User: The target is an ArnR1-like winged helix-turn-helix domain-containing protein from Planctomyces sp. SH-PL14.

Target sequence: MATAERMNYDDFDLICCAADASKPLSAAELSASLRGVNLEPRGLIALQRLIRQGYIESVAEDQYRITGEGRKALA

Starting nanobody, numbered sequentially: QVQLQESGGGLVQAGGSLRLSCAVSGSTSGIQSLDWYRQAPGKQRELVASLVRGRTTLYADSVKGRFTITRDNAKNTVYLQMNSLKPEDTAVYYCHAAVRITWNPADEPDYWGQGTQVTVSS

Reply: Every structure and binding outcome here is a prediction from a modelled interface, not a measurement.

User: If we make S33D and W103Y in the nanobody, do we lose predicted affinity?

Reply: Yes, predicted affinity falls sharply. In CDR1, Ser33 rests against target Arg52, and Asp33 forms a salt bridge with it. In CDR3, Trp103 has no steady contact, whereas Tyr103 meets target Gln53 and hydrogen-bonds to target Tyr55. These favourable-looking contacts don't explain the loss. The starting design remains the reference.

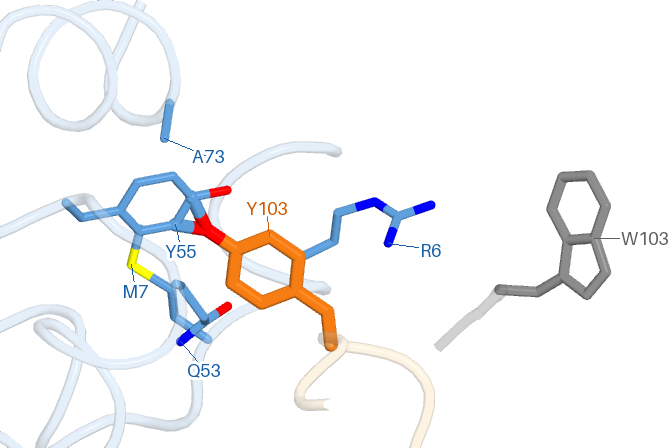
W103Y near target Gln53 and Tyr55, the old binder overlaid on the new pose, with the old side chain gray, the new orange and target residues blue. Here and below, any dashes link polar atoms that lie close in one sampled model; the discussion ignores those that don't recur across predictions.

User: Would you expect V52W with W103Q to destabilise the complex?

Reply: Yes, it is likely much less stable. The binder's Val52, in CDR2, sits against target Ile51 and Arg52, while Trp103 makes no lasting contact. The mutant has no reliable pose. Tryptophan may be too bulky for valine's place, though the mutations aren't separated.

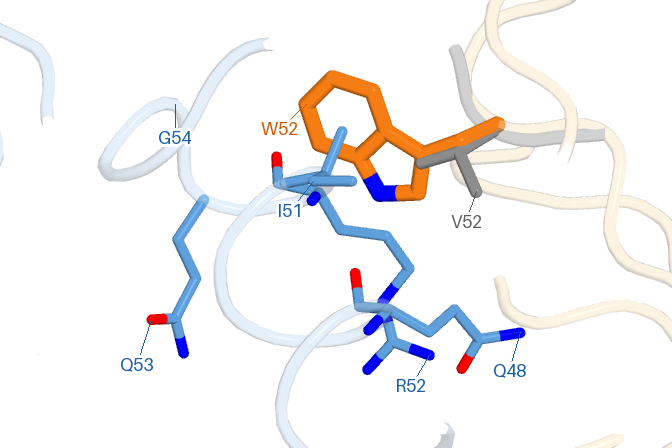
V52W overlaid on the earlier pose, near target Ile51 and Arg52.

User: Were the binder to carry S33T and L58I, how would it fare against the reference?

Reply: Likely far worse, with no dependable placement. CDR2's Leu58 nestles among target Leu44, Leu47, Gln48, Ile51 and Tyr64. Isoleucine is equally hydrophobic but branches closer to the backbone, which may spoil that fit. Threonine also adds a methyl group beside target Arg52.

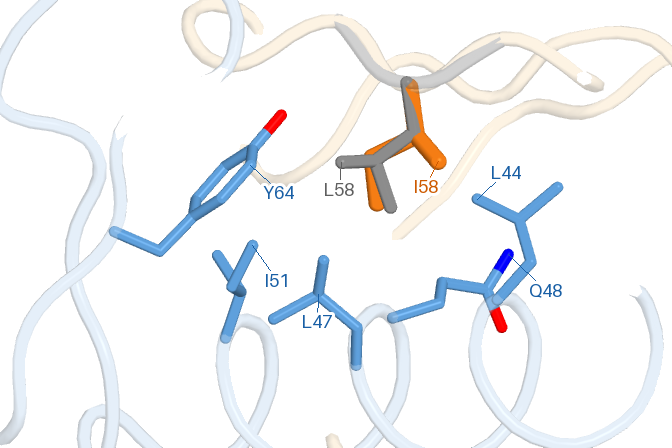
L58I overlaid on the earlier pose, among target Leu44, Leu47, Gln48, Ile51 and Tyr64.

User: Do A98V and A106V cost us predicted affinity?

Reply: No, we gain it in the prediction. Both lie in CDR3. Val98 keeps alanine's contact with target Arg52, perhaps covering more of its nonpolar stem. Val106 grazes target Arg6, where alanine had no steady partner. Either could contribute, and this mutant becomes the reference.

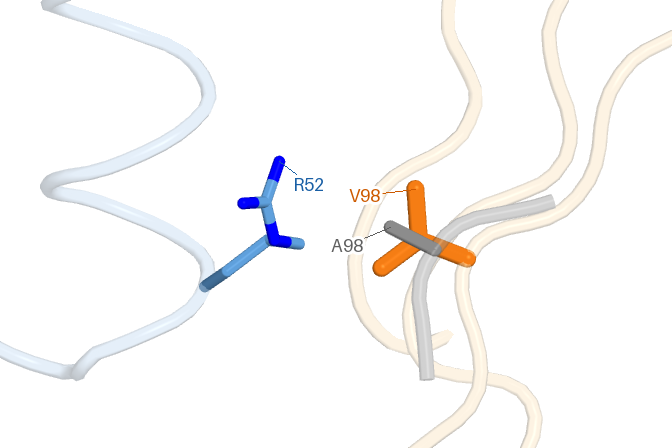
A98V beside target Arg52.

User: Would adding G30N and W103P destabilise the complex?

Reply: No, the complex is likely stabilised. Neither position, in CDR1 and CDR3 respectively, holds a steady target contact before or after. However, the binder's Arg100 gains a hydrogen bond to the backbone of target Arg52. Proline restricts backbone motion, so loop shape may be responsible. Both mutations join the reference.

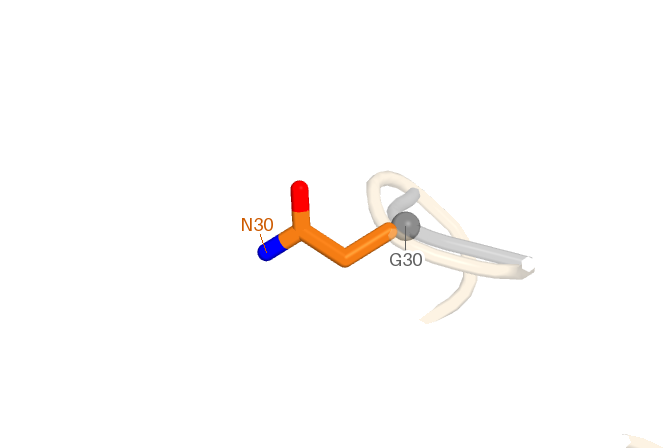
G30N, with no target residue close enough to draw.

User: How would a binder with R55D and P109E fare?

Reply: Likely on par with the reference, which stays. Both mutations add negative charge, in CDR2 and CDR3, at positions that remain without steady target contacts. The binder's Arg53 loses its hydrogen bond to the backbone of target Arg52, at little apparent cost.

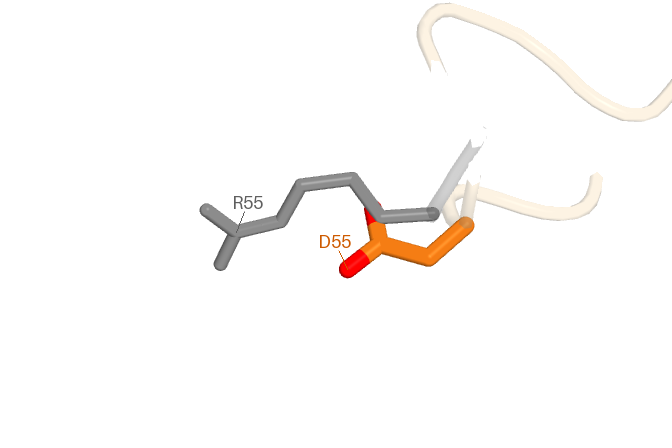
R55D, with no target residue within drawing range.

User: If we make S50H and Y59H, does predicted affinity drop?

Reply: Yes, the predicted drop is steep. In CDR2, Ser50 hydrogen-bonds to target Gln48, and Tyr59 brushes target Glu40 and Leu44. The mutant's position is uncertain. Histidine can also hydrogen-bond, but its ring may not fit where serine's small hydroxyl does.

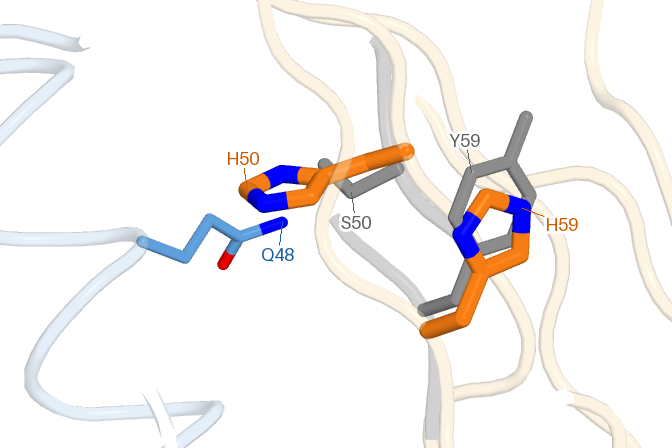
S50H and Y59H overlaid on the earlier pose, with target Gln48.

User: Would you expect R55D with T102S to destabilise the complex?

Reply: Yes, probably severely. Neither binder position 55 nor CDR3's position 102 engages the target steadily in either design, yet the pose shifts. The binder's Leu58 gains contact with target Leu44, and its Arg53 again loses the backbone hydrogen bond. That bond also disappeared in the previous R55D mutant without harm, so the contacts leave this unexplained.

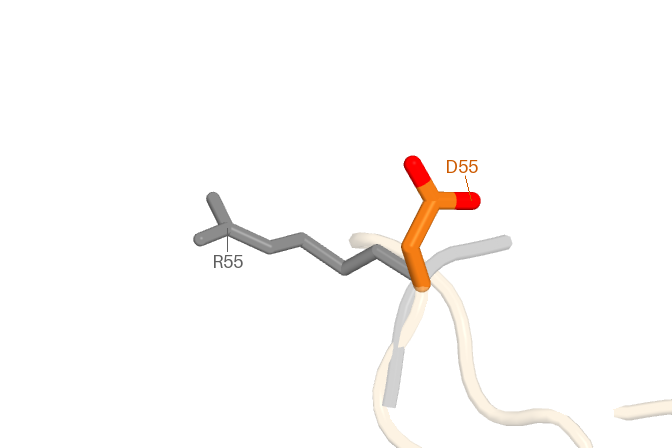
R55D, the old binder overlaid on the new pose, with no target residue near enough to show.

User: How would S33Y with L58I compare with the reference?

Reply: Likely much worse, and no convincing pose emerges. The binder's Ser33 lightly touches target Gln48 and Arg52, where tyrosine may be too large. Leu58 lies against target Leu47, Gln48, Ile51 and Tyr64. Both L58I mutants fare badly, but both also replace Ser33, so the cause stays open.

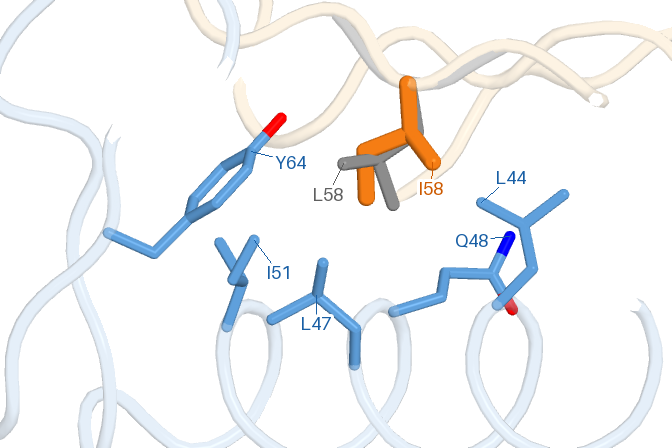
L58I overlaid on the earlier pose, facing target Leu47, Gln48, Ile51 and Tyr64.

User: Do we lose predicted affinity with S33G and R100H?

Reply: Yes, a great deal is predicted to go, and the binder can't be placed reliably. Glycine removes Ser33's side chain and may loosen CDR1. Histidine is shorter than Arg100 and may not reach its hydrogen-bond partner, the backbone of target Arg52.

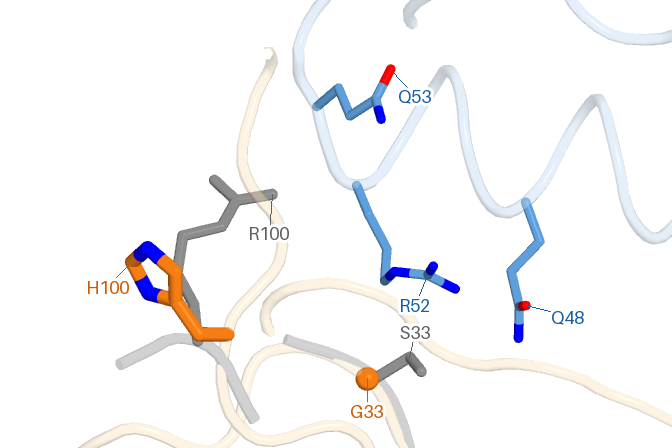
R100H and S33G overlaid on the earlier pose, near target Gln48, Arg52 and Gln53.

User: Would S33Q and V52Y destabilise the complex?

Reply: Yes, the modelled complex is far less stable, with no trustworthy arrangement. Both mutations enlarge residues beside target Arg52. Tyrosine, like tryptophan earlier, replaces the compact valine against target Ile51, suggesting limited room for a ring, though Gln33 could also be responsible.

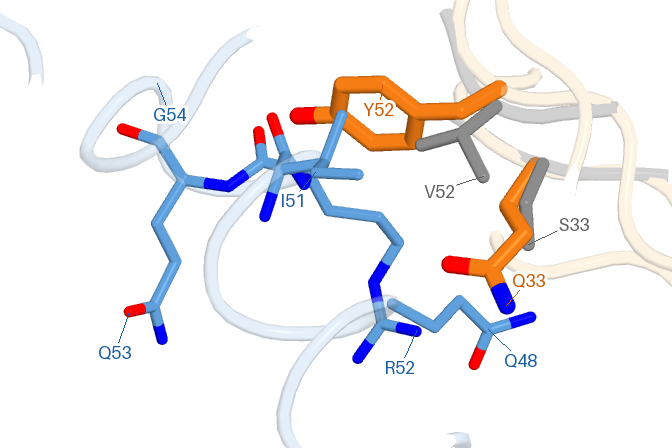
V52Y and S33Q overlaid on the earlier pose, by target Gln48, Ile51 and Arg52.

User: Were the binder to carry V98Y and R100Q, how would it do?

Reply: Likely far worse than the reference. Val98 leans on target Arg52 and Arg100 bonds to that residue's backbone, but the mutant's contacts can't be determined. Tyrosine may crowd a spot that accepts alanine or valine, and glutamine lacks arginine's reach and charge.

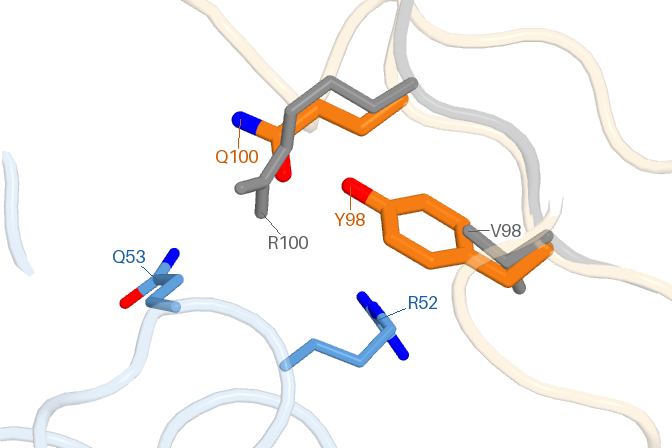
V98Y and R100Q overlaid on the earlier pose, near target Arg52 and Gln53.

User: If we make S33D and D35E, do we lose predicted affinity?

Reply: Yes, predicted affinity falls heavily, and the pose is unresolved. CDR1's Asp35 hydrogen-bonds to target Gln48. Glutamate keeps the charge but is one carbon longer, which may misplace that bond. Asp33 appears in both this and an earlier poor mutant, so it is also suspect.

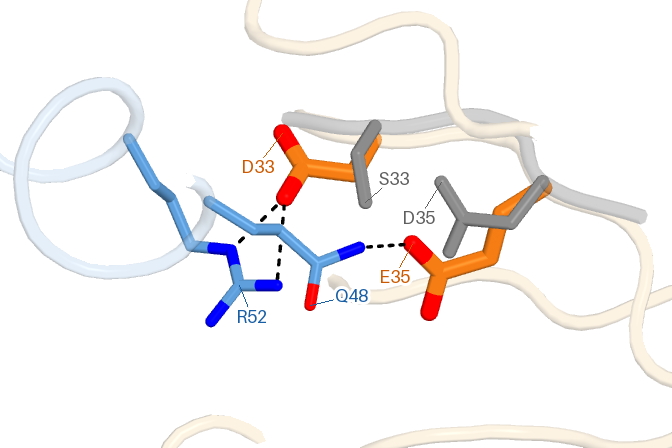
S33D and D35E beside target Gln48 and Arg52.

User: Would you expect S33E with Y59D to destabilise the complex?

Reply: Yes, it is likely greatly destabilised, with no clear binding mode. Glu33 could in principle pair with target Arg52, but nothing shows that it does. Asp59 replaces a ring that skims target Glu40 and Leu44 with a negative charge, which Glu40 might repel.

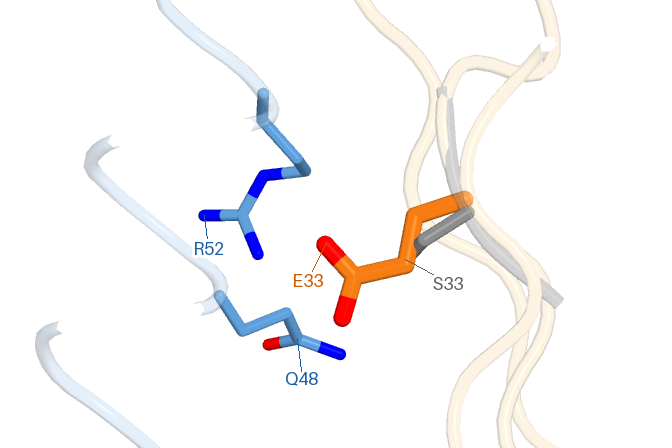
S33E overlaid on the earlier pose, near target Gln48 and Arg52.

User: How would a binder with S33E and S50E fare?

Reply: Likely far below the reference, again without a credible pose. Two small serines near target Gln48 become long acidic residues, endangering Ser50's hydrogen bond. Histidine at binder position 50 also accompanied a large loss, so space may be tight there.

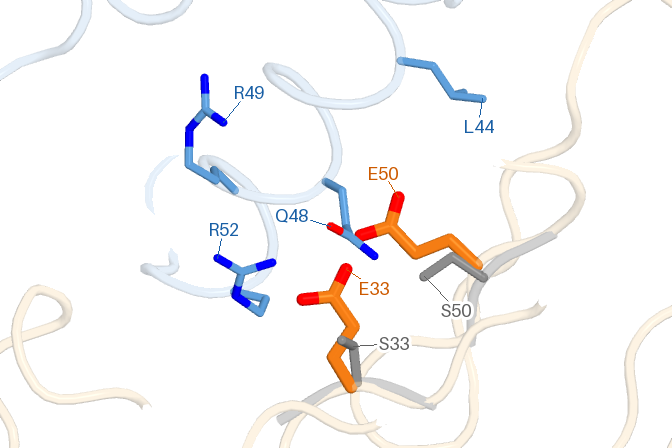
S33E and S50E overlaid on the earlier pose, with target Leu44, Gln48, Arg49 and Arg52.

User: Do T102S and P109E together cost us predicted affinity?

Reply: No, predicted affinity rises. Neither CDR3 position has a steady target contact before or after, but other residues settle in: binder Ser50 against target Gln48, binder Val106 against target Gln53, and binder Glu108 against target Arg52. The binder's Arg100 loses its backbone hydrogen bond, and its Lys64 loses a salt bridge to target Asp62. CDR3 may be rearranging. Neither mutation gave an improvement alongside R55D, so their effects seem to depend on context. This mutant becomes the reference.

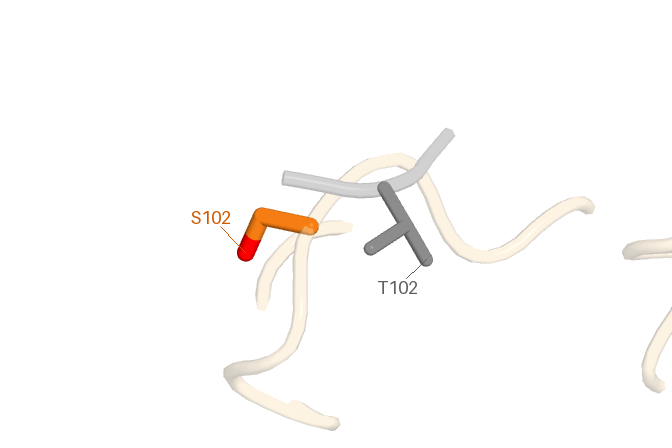
T102S, with no target residue close enough to draw.

User: Would T56Y and Y59I destabilise the complex?

Reply: Yes, probably by a wide margin, and the binder's placement becomes uncertain. CDR2's Thr56 just reaches target Ile51, Ser58 and Tyr64, where tyrosine may be too bulky. Isoleucine removes the binder's Tyr59 ring near target Glu40 and Leu44.

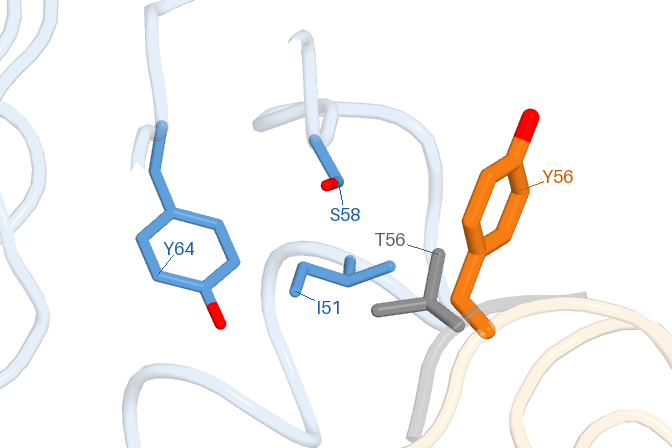
T56Y overlaid on the earlier pose, beside target Ile51, Ser58 and Tyr64.

User: Were the binder to carry T56H and Y59K, how would it compare?

Reply: Likely far worse, and it adopts a different pose. His56 leaves threonine's neighbours to lie against target Leu44 and hydrogen-bond to target Gln48. Lys59 loses tyrosine's light contacts. The new bond probably reflects a displaced binder rather than a better fit, and the reference stands.

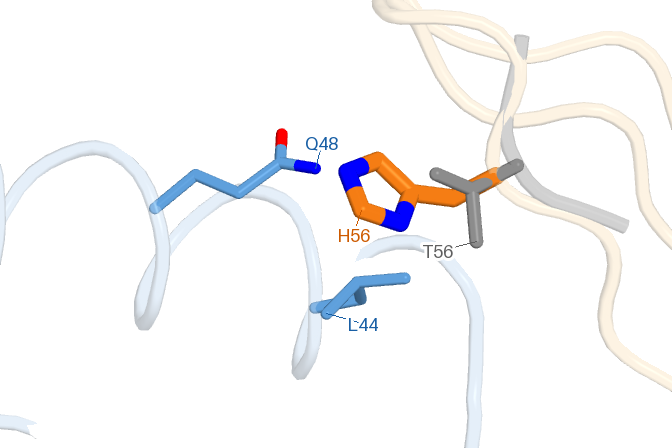
T56H near target Leu44 and Gln48, the old binder overlaid on the new pose.

User: Which design is best overall?

Reply: The one carrying G30N, A98V, T102S, W103P, A106V and P109E. It is predicted to bind far better than the start, with a confidently modelled interface.

Final sequence: QVQLQESGGGLVQAGGSLRLSCAVSGSTSNIQSLDWYRQAPGKQRELVASLVRGRTTLYADSVKGRFTITRDNAKNTVYLQMNSLKPEDTAVYYCHAVVRISPNPVDEEDYWGQGTQVTVSS

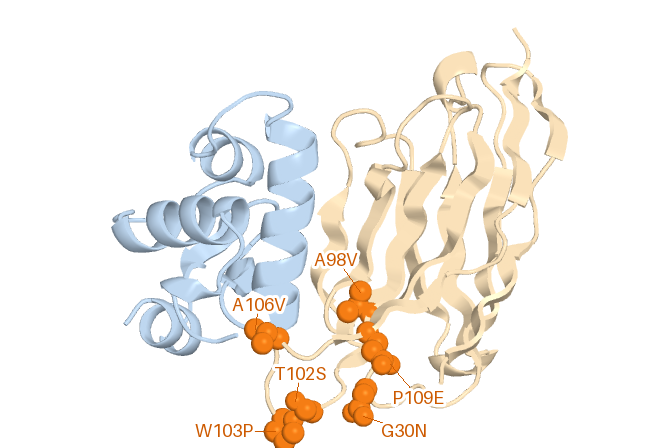
The whole final complex, with the target pale blue, the binder pale orange and the changed side chains as orange spheres.

User: What does this target want from a binder?

Reply: The predictions favor a close fit to the target's helical face from Leu44 to Gln53. Its hydrophobic Leu44, Ile45, Ile51 and nearby Tyr64 take nonpolar partners: the binder's framework Tyr37 and Leu47, and CDR2's Val52 and Leu58. Target Gln48 takes hydrogen bonds from short polar side chains, binder Asp35 and Ser50. Target Arg52 is surrounded by binder Gln32, Val52, Arg53 and Val98, with acidic Glu108 supplying a salt bridge. Target Gln53 meets binder Pro105 and Val106 and hydrogen-bonds to Glu108.

The predictions disfavor bulkier residues at binder positions 50, 52 and 56, a ring at 98, and replacing binder Ser33, Asp35, Leu58, Tyr59 or Arg100, although paired mutations leave individual blame uncertain. Extra acids near target Arg52 bring no predicted benefit at position 33. The modelled gains come from keeping the central contacts while adjusting the loops around them, chiefly CDR3.